The site on this bacterial mRNA interferase poses a problem of mixed chemistry. Acidic and basic side chains lie among exposed hydrophobic groups and loop backbone, and a binder must cover the greasy parts while replacing the water it strips from the polar ones. Nothing here comes from a lab: every structure and every outcome is a computer prediction.

Target sequence: MHKEARRGDIWYVDWSPGRGSEQTGLRPAVIIQTDAANCNPRYPNTIVLTISTKGKAVPFHVPVNPSGGNGLQEKSFVKCEQILTISKERLIRRAGCLDDEQMEVVAAAIRRVLET

Starting antibody Fv: VH: EVKLVESGGGLVQPGGSRKLSCAASGFTFSDFNMAWVRQAPGKGPEWVAFIKDDGGLKYYADTVTGRFTISRENAKNTLYLEMSSLRSEDTAMYYCARIDFYINPTMPMDYWGQGTSVTVSS VL: DVVMTQTPLSLPVSLGDQASISCRSSQSLDAEFLGNVLHWYLQKPGQSPKLLIYKASNRASGVPDRFSGSGSGTDFTLKISRVEAEDLGVYFCSQTLYYPYTFGGGTKLEIK

Predicted structure:
Amino acid sequence: MHKEARRGDIWYVDWSPGRGSEQTGLRPAVIIQTDAANCNPRYPNTIVLTISTKGKAVPFHVPVNPSGGNGLQEKSFVKCEQILTISKERLIRRAGCLDDEQMEVVAAAIRRVLET
Amino acid sequence: EVKLVESGGGLVQPGGSRKLSCAASGFTFSDFNMAWVRQAPGKGPEWVAFIKDDGGLKYYADTVTGRFTISRENAKNTLYLEMSSLRSEDTAMYYCARIDFYINPTMPMDYWGQGTSVTVSS
Amino acid sequence: DVVMTQTPLSLPVSLGDQASISCRSSQSLDAEFLGNVLHWYLQKPGQSPKLLIYKASNRASGVPDRFSGSGSGTDFTLKISRVEAEDLGVYFCSQTLYYPYTFGGGTKLEIK
């Protein structure tokens, strides 16, 4: 049974190069790629925004409070300017998802950052 | 019930090869990352290798890199460790362990098998 | 590699005593989003290790409440409020924040 990452999901992503003294890079990220590509088994990548506990008072750092639905343990910020393409194999565990209202805020922030 | 059963150990000469197996039951094997951990007599455990639930990501301890290969067959609920160029310091009890952070975003090894013994001696 | 140092190496107790085991790491185990990525295991004689505590202070399923974990950063403690015969064995701390994952050398809990 495949676990599919879907747009709006929050996943813990392993950013680590995998060895030595480097910290595991296990950090949450939100999926922003369209599900047409996320659910296509021939497409190996997805697109994410990083999540951090440290945000600035700027429109493209979207605050998210912890909830049972999103799986976050402390107040966090979706950094909508930090757009990254990653391999789907780096998606380790689904934490939850943003609700539709939060995803609309995130989508608007992305459009603002990209001037679209 | 979660159950992990290792097999394939035994006595091996230095430079030899072995393939260990771990049969998993009582959980959806394909949902879980897995590890091999070894423990020499009288010593603490030593992590050997990690494999992601879909097999797409693998990590190895420096002490075994290039000599050991972790793999899995999700259709058979089986984890493997192929060992080559074995040395006396590889003598240990080898455990397969489940890594689960379904509820918890850390990566503890929450269930361990009973182990299979590998002895490398001349 | 993160070195995990346990003290004491051997802890003789009488049944019903309180026991306290220390684990120190060579690097901070406090991580953003993850908390303190330090775990405790018990290996009873002739058995494989079993998870007791994860993320410094969380009891694994089925673990009695006489076991408690505490600490942060580099200093961690496992306490057993009233030692029972089934608690005897070797206790290991472990970190899974950095590759390679590492374990402490163990603390043997034994009867005086």
């Amino acid at each position: 049974m495949h676990k599919e990452a879907r747009r709006g999901d929050i996943w813990y992503v392993d950013w680590s190069p995998g060895r030595g003294s480097e910290q595991t890079g296990l950090r949450p990220a939100v999926i922003i790629q369209t599900d047409a590509a996320n659910c296509n088994p021939r497409y190996p990548n997805t697109i994410v925004l990083t999540i951090s506990t440290k945000g600035k008072a700027v429109p493209f750092h979207v605050p998210v409070n912890p909830s049972g639905g999103n799986g976050l343990q402390e107040k966090s910020f979706v950094k909508c300017e930090q757009i990254l393409t990653i391999s789907k194999e780096r998606l380790i565990r689904r934490a939850g998802c943003l609700d539709d209202e939060q995803m609309e805020v995130v989508a608007a922030a992305i459009r603002r950052v990209l001037e679209t | 019930e979660v159950k992990l059963v290792e097999s394939g150990g035994g006595l091996v000469q230095p430079g030899g090869s072995r393939k260990l197996s771990c049969a998993a039951s009582g959980f959806t094997f394909s949902d879980f990352n897995m590890a091999w951990v070894r423990q020499a007599p009288g010593k603490g455990p030593e992590w050997v290798a990690f494999i992601k639930d879909d097999g797409g990501l693998k990590y190895y301890a420096d002490t075994v890199t290039g000599r050991f290969t972790i793999s899995r067959e999700n259709a058979k609920n089986t984890l493997y460790l192929e060992m080559s160029s074995l040395r006396s310091e590889d003598t240990a009890m080898y455990y397969c362990a489940r890594i689960d952070f379904y509820i918890n975003p850390t990566m503890p090894m929450d269930y361990w098998g009973q182990g299979t013994s590998v002895t490398v001696s001349s | 590699d993160v070195v995990m140092t346990q003290t004491p190496l051997s802890l003789p107790v009488s049944l019903g005593d309180q026991a306290s085991i220390s684990c120190r790491s060579s690097q901070s185990l406090d991580a953003e989003f993850l908390g303190n990525v330090l775990h405790w295991y018990l290996q009873k004689p002739g058995q494989s290790p079993k998870l007791l505590i994860y993320k410094a202070s969380n009891r694994a399923s089925g673990v009695p409440d006489r076991f408690s974990g505490s600490g942060s950063g580099t200093d961690f403690t496992l306490k057993i409020s009233r030692v029972e015969a089934e608690d005897l064995g070797v206790y290991f701390c472990s970190q899974t924040l950095y590759y390679p994952y590492t374990f402490g050398g163990g603390t043997k809990l034994e009867i005086k």

HC and LC mark the antibody's heavy and light chains, numbered sequentially rather than by an antibody scheme. Each variant is built on and compared with the baseline, the best design so far.

## Variant 1: LC E32Q

Q: LC E32, in CDR-L1, forms a salt bridge with target R27 and hydrogen bonds with target S52 and T53. How does LC E32Q affect the predicted favourability of binding?

A: It goes down sharply, and the complex can no longer be modelled with confidence. Glutamine is nearly the same shape, so the negative charge probably matters, as suits a patch of hydrogen-bond donors. The starting design remains the baseline.

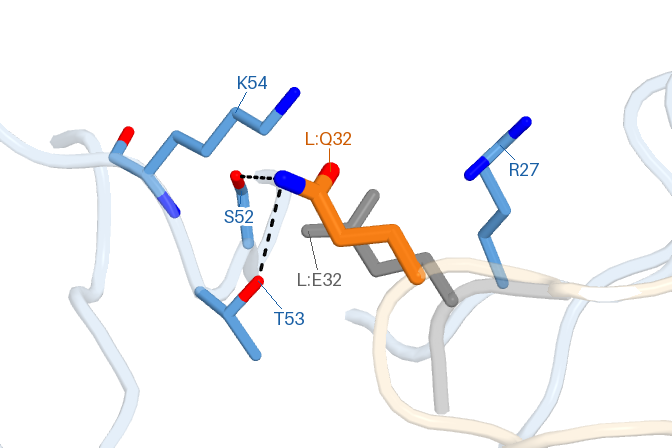
LC E32Q by target R27, S52, T53 and K54, with the old side chain gray, the new one orange and the target's residues blue. The close-ups each come from a single predicted structure, whose polar contacts are dashed; a bond that most other predictions lack is treated as absent in the text.

## Variant 2: HC D54T

Q: HC D54, in CDR-H2, has no stable contact with the target. Is my colleague right to expect poorer binding from HC D54T?

A: No, predicted binding is stronger, and this becomes the baseline. The threonine hydrogen-bonds to target E89, which also gains a salt bridge with HC K52. Replacing an acid with a hydroxyl near that glutamate probably trades repulsion for attraction.

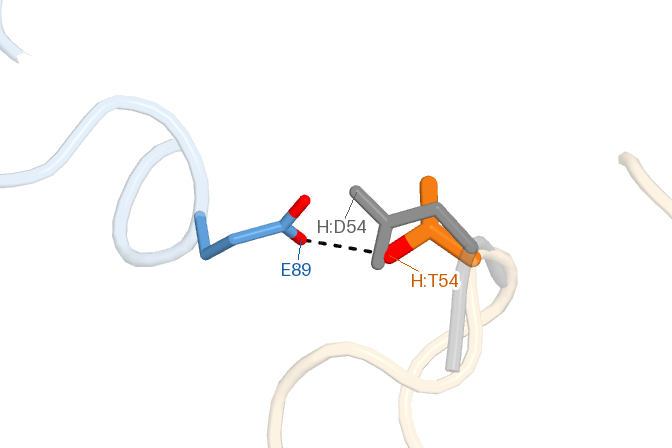
HC D54T beside target E89.

## Variant 3: HC G56N + HC Y59W

Q: In CDR-H2, HC G56 grazes target E89, while HC Y59 hydrogen-bonds to target D14 and rests on target S16. Is HC G56N + HC Y59W predicted to be a stronger or weaker binder?

A: Much weaker, so the baseline stays. No reliable pose emerges. Losing glycine's flexibility or tyrosine's hydroxyl could be responsible, but the two cannot be separated.

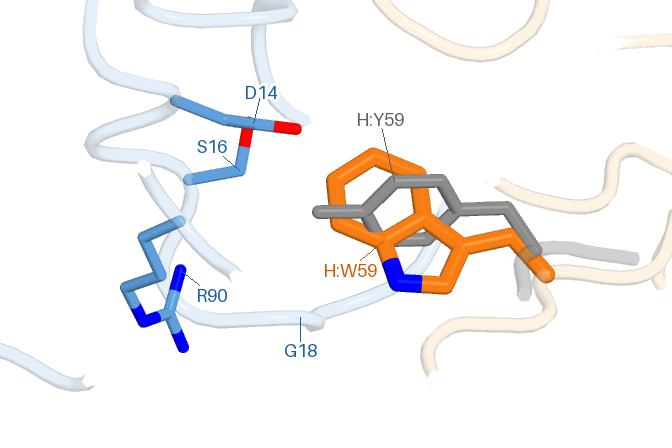
HC Y59W, laid onto the baseline pose, with target D14, S16, G18 and R90.

## Variant 4: LC L34E

Q: LC L34, in CDR-L1, lies against target Y12 and L26. What is your best estimate of how LC L34E affects binding?

A: It weakens it greatly, by this estimate, and is dropped. The binding pose becomes uncertain. A carboxylate pressed against these hydrophobic groups would probably give up its water for little in return.

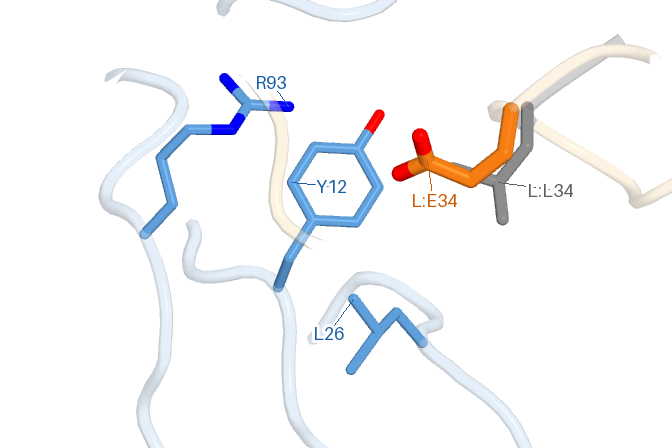
LC L34E with target Y12, L26 and R93.

## Variant 5: HC T54D + HC K58I + LC Y98F

Q: HC T54 hydrogen-bonds to target E89, HC K58 makes no lasting contact, and LC Y98, in CDR-L3, leans on target E22 and Q23. Is the target expected to be bound less tightly after HC T54D + HC K58I + LC Y98F?

A: Yes, less tightly, and the baseline stands. LC F98 keeps the tyrosine's packing and HC I58 stays out of contact, but target E89 loses its hydrogen bond and its salt bridge to HC K52. That reverses variant 2, making the restored aspartate the likeliest cause.

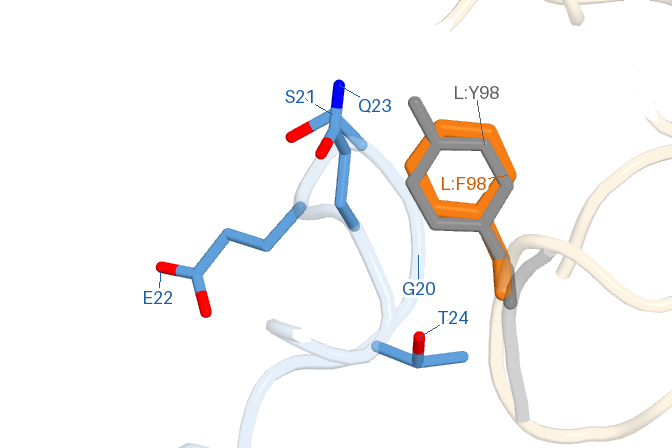
LC Y98F along target residues G20 to T24.

## Variant 6: LC Y99G

Q: LC Y99, in CDR-L3, sits against target T24. Should LC Y99G go into an affinity-maturation round?

A: No; it is predicted to undermine binding and is left out. The model finds no convincing pose. Glycine removes the whole ring and may loosen the loop as well.

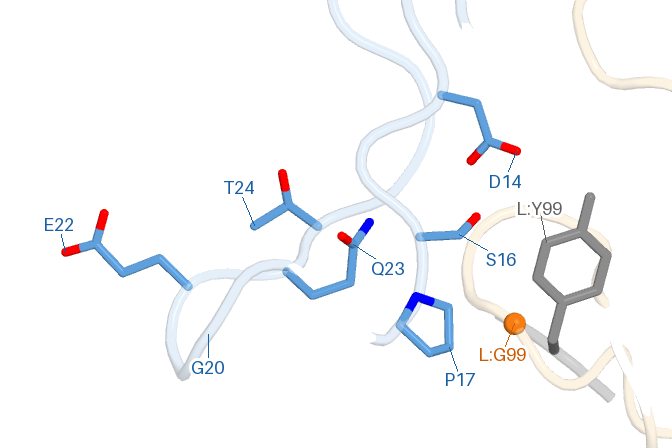
LC Y99G with target D14, S16, Q23 and T24.

## Variant 7: HC L57K

Q: HC L57, in CDR-H2, lightly brushes target D14, E89 and I92. What does HC L57K do to the computed favourability of binding?

A: It falls steeply, so leucine stays. Nearby acids might seem to invite a lysine, yet no trustworthy pose results. The leucine's slight contacts do not explain so large a loss.

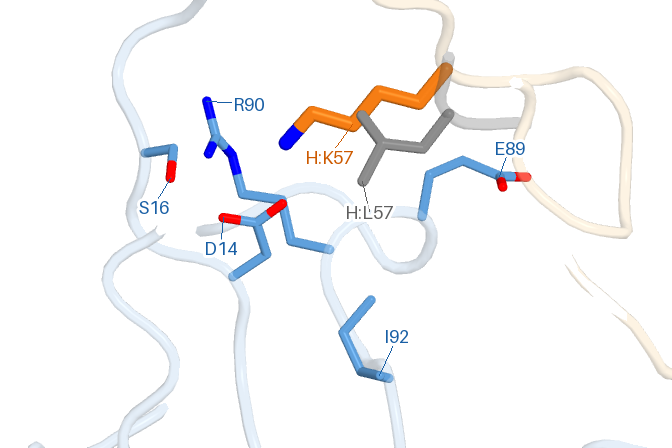
HC L57K among target D14, E89, R90 and I92.

## Variant 8: LC F33N

Q: LC F33, in CDR-L1, packs against target P28, I51, S52, T53 and S76. My colleague expects LC F33N to bind more poorly; do you agree?

A: No, it is predicted to bind more strongly and becomes the baseline. The asparagine hydrogen-bonds to target S76 and the backbone of target Q73 and E74, while its own backbone bonds to target Y12 and E74. It also touches target Y12 and L72. An amide can both donate and accept hydrogen bonds, so it probably satisfies polar groups that a phenyl ring cannot. Elsewhere, HC D31 gains a salt bridge with target K3, and HC Y59 a hydrogen bond to target R90.

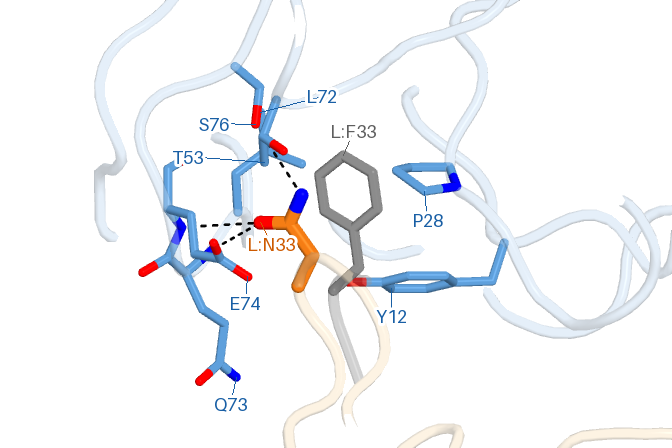
LC F33N with target Y12, P28, L72, Q73, E74 and S76.

## Variant 9: HC M107G + LC L97V

Q: HC M107, in CDR-H3, covers target L26, and LC L97, in CDR-L3, skims target G25 and L26. Is HC M107G + LC L97V a stronger or weaker binder in the prediction?

A: Neither, about on par, and the baseline is kept. The glycine loses contact and the valine only grazes target G25. HC T106 now packs against target L26, which may compensate. LC N33 also reaches target P28, while HC D31 loses its salt bridge.

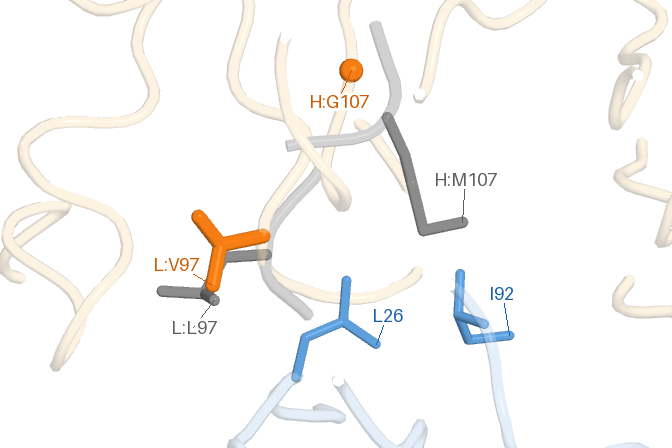
HC M107G + LC L97V with target L26 and I92.

## Variant 10: HC P105W + LC Y98D

Q: HC P105, in CDR-H3, rests on target Y12, and LC Y98 on target T24. Would you estimate that HC P105W + LC Y98D strengthens, weakens or preserves binding?

A: It preserves it, by this estimate, and is not carried forward. The tryptophan spreads over target Y12, R93, R94 and A95, and the aspartate hydrogen-bonds to target S16, while HC Y59 loses its bond to target R90. Covering more surface brings no net gain here.

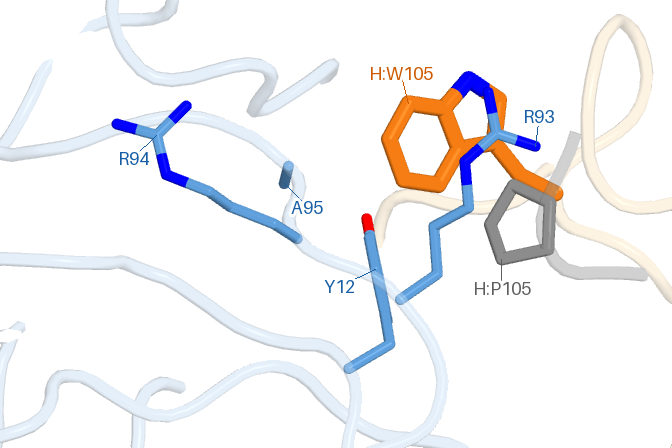
HC P105W with target Y12, R93, R94 and A95.

## Variant 11: HC G56P + LC L34K + LC Y99W

Q: HC G56 just reaches target E89, LC L34 lies on target Y12 and L26, and LC Y99 now hydrogen-bonds to target D14. Does HC G56P + LC L34K + LC Y99W loosen the predicted grip on the target?

A: Yes, greatly, and the baseline holds. With no dependable pose, each substitution is suspect: proline constrains the backbone, lysine brings charge to a hydrophobic patch, and tryptophan lacks the hydroxyl.

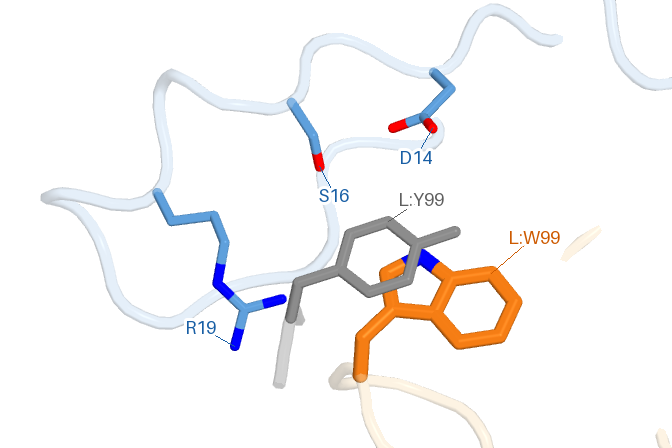
LC Y99W near target D14, S16 and R19.

## Variant 12: HC F101M + LC D30L + LC Y98Q

Q: HC F101, in CDR-H3, packs against target R93 and bonds to it through its own backbone. LC D30, in CDR-L1, has no steady partner, and LC Y98 touches target T24. Does HC F101M + LC D30L + LC Y98Q belong in a maturation round?

A: Yes; it is predicted to boost binding, and all three enter the baseline. The methionine keeps the backbone bond and settles on target I92, a plausible match for a flexible hydrophobic chain. The leucine makes no stable contact and the glutamine merely brushes target T24. No one substitution can be given the credit.

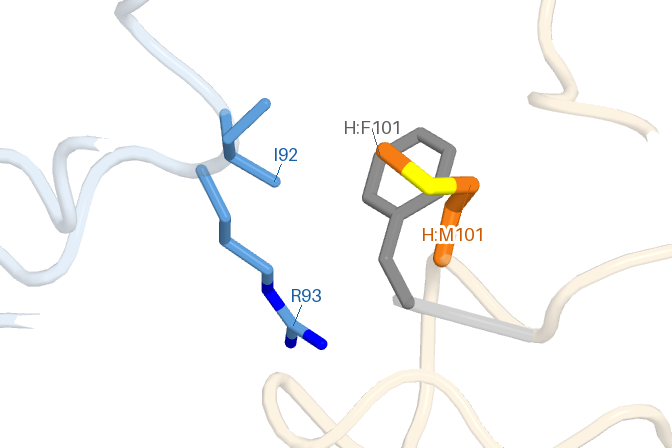
HC F101M with target I92 and R93.

## Variant 13: LC A31S + LC N33S + LC L34I

Q: In CDR-L1, LC A31 grazes target E74, LC N33 bonds to target Y12, Q73, E74 and S76, and LC L34 packs against target Y12 and L26. How does the modelled favourability of binding respond to LC A31S + LC N33S + LC L34I?

A: It drops a long way, and the baseline is unchanged. LC S33 bonds to the backbone of target L26 and touches target P28, LC I34 retains only target Y12, and LC S31 skims target L26. Losing the asparagine's network is a likely cause, though not isolated. A regained salt bridge from LC E32 to target R27 does not make up for it.

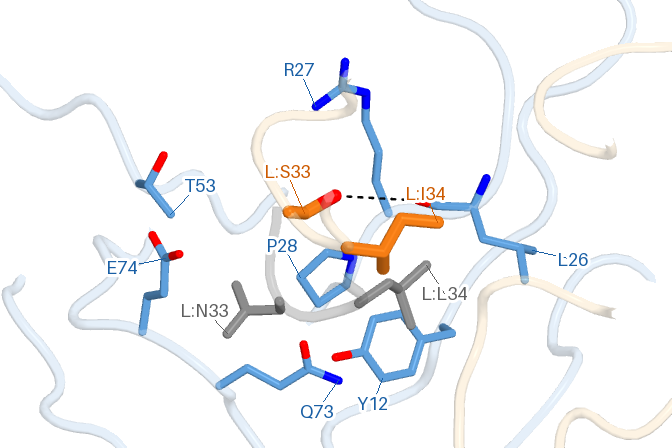
LC N33S + LC L34I with target Y12, L26, P28, Q73 and E74.

## Variant 14: HC L57Y

Q: HC L57 now packs against target E89. Is it true, as my colleague predicts, that HC L57Y binds more poorly?

A: Yes, the model agrees, and leucine is retained. The tyrosine hydrogen-bonds to target D14, and HC K52 gains a bond to the backbone of target L91, but HC Y59 loses its packing on target D14 and S16. The larger ring may be displacing its neighbour.

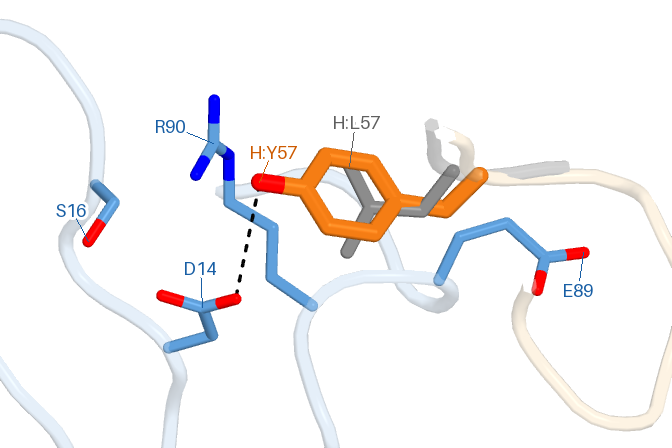
HC L57Y with target D14, S16, E89 and R90.

## Variant 15: HC D53T

Q: HC D53, in CDR-H2, forms a salt bridge with target K3. Is the HC D53T variant expected to be stronger or weaker than the baseline?

A: Far weaker, so it is set aside. Threonine finds no partner, HC T54 stops packing against target E89, and LC Y99 loses its bond to target D14, although HC K52 bonds to the backbone of target L91. The swap that helps at HC 54 probably costs here because this aspartate faces a base rather than an acid.

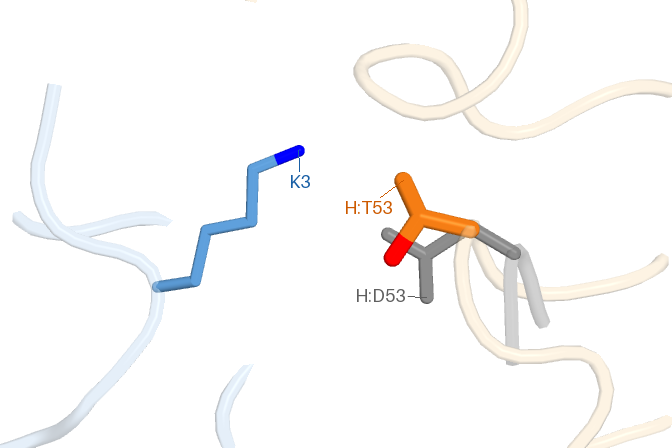
HC D53T beside target K3.

## Variant 16: HC N104T + HC T106A

Q: In CDR-H3, HC N104 just grazes target R93 and HC T106 has no lasting contact. What is your estimate of the effect of HC N104T + HC T106A on binding?

A: It strengthens it, by this estimate, and both join the baseline. The new residues only brush target R93 and L26. HC K52 gains the bond to target L91 and LC N33 packs against target P28, while some packing on target Y12 and D14 disappears. These contacts do not clearly explain the gain.

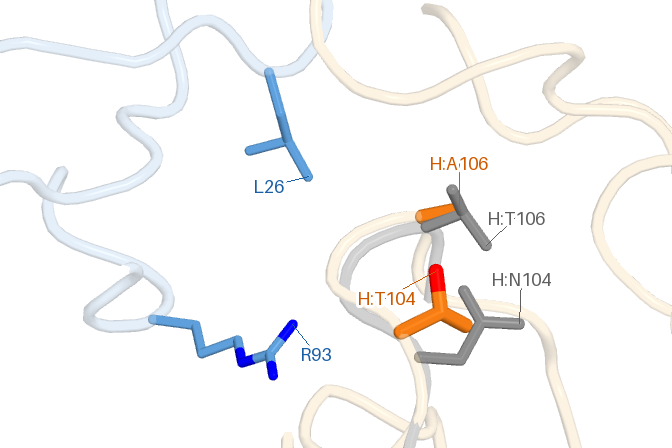
HC N104T + HC T106A with target L26 and R93.

## Variant 17: HC S30R + HC L57W

Q: The backbone of HC S30, in CDR-H1, hydrogen-bonds to target K3, and HC L57 lightly touches target D14 and E89. Is the target predicted to be held less tightly after HC S30R + HC L57W?

A: Yes, much less tightly, and the baseline remains. The arginine only grazes target H2, and HC D31 loses its salt bridge to target K3. The tryptophan packs against target S87, E89 and R90, while HC K52 loses contact with target I92. Positive charge near the target's lysine, crowding in CDR-H2, or both may be to blame.

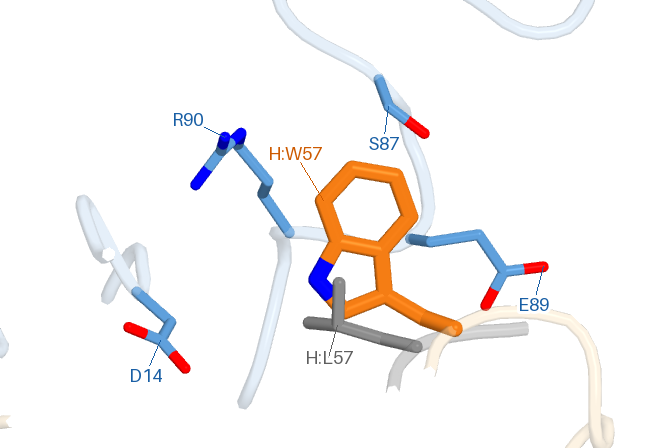
HC L57W with target D14, S87, E89 and R90.

## What this target wants

The best design is variant 16, predicted to bind far better than the start, with a confidently modelled interface. It carries HC D54T + HC F101M + HC N104T + HC T106A + LC D30L + LC F33N + LC Y98Q.

Final sequence: VH: EVKLVESGGGLVQPGGSRKLSCAASGFTFSDFNMAWVRQAPGKGPEWVAFIKDTGGLKYYADTVTGRFTISRENAKNTLYLEMSSLRSEDTAMYYCARIDMYITPAMPMDYWGQGTSVTVSS VL: DVVMTQTPLSLPVSLGDQASISCRSSQSLLAENLGNVLHWYLQKPGQSPKLLIYKASNRASGVPDRFSGSGSGTDFTLKISRVEAEDLGVYFCSQTLQYPYTFGGGTKLEIK

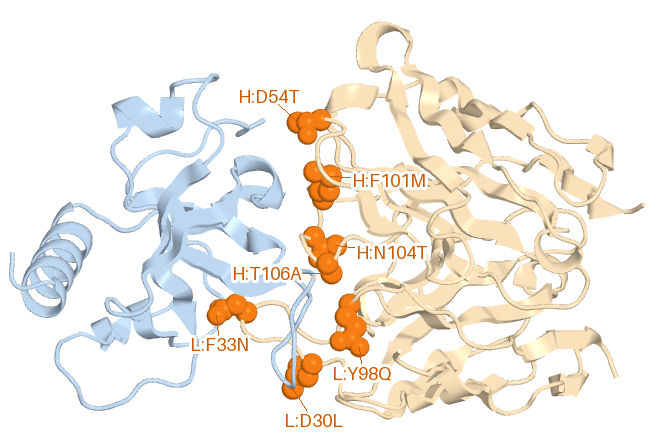
The final complex, with the target pale blue, the binder pale orange and the side chains that differ from the start as orange spheres.

In CDR-L1, the predictions favour an acid at LC 32 facing target T53, an asparagine at LC 33 bonding to target Q73, E74 and S76, and a leucine at LC 34 on target L26. In CDR-L3, they favour tyrosine at LC 99 by target D14 and S16, while LC 98 appears more tolerant.

On the heavy chain, they favour HC K52 and a neutral hydroxyl at HC 54 around target E89, with HC Y59 on target S16. Acids suit the region near target K3: HC D31 pairs with it in the final model, and HC D53 is costly to replace, although its own salt bridge is absent there. CDR-H3 supplies largely hydrophobic cover for target Y12, L26, I92 and R93, with some latitude at HC 105 and 107.

The predictions argue against charge at LC 34, an acid at HC 54, and lysine or large rings in place of HC L57. Replacing HC G56 also looks risky, though it is only tested alongside other substitutions.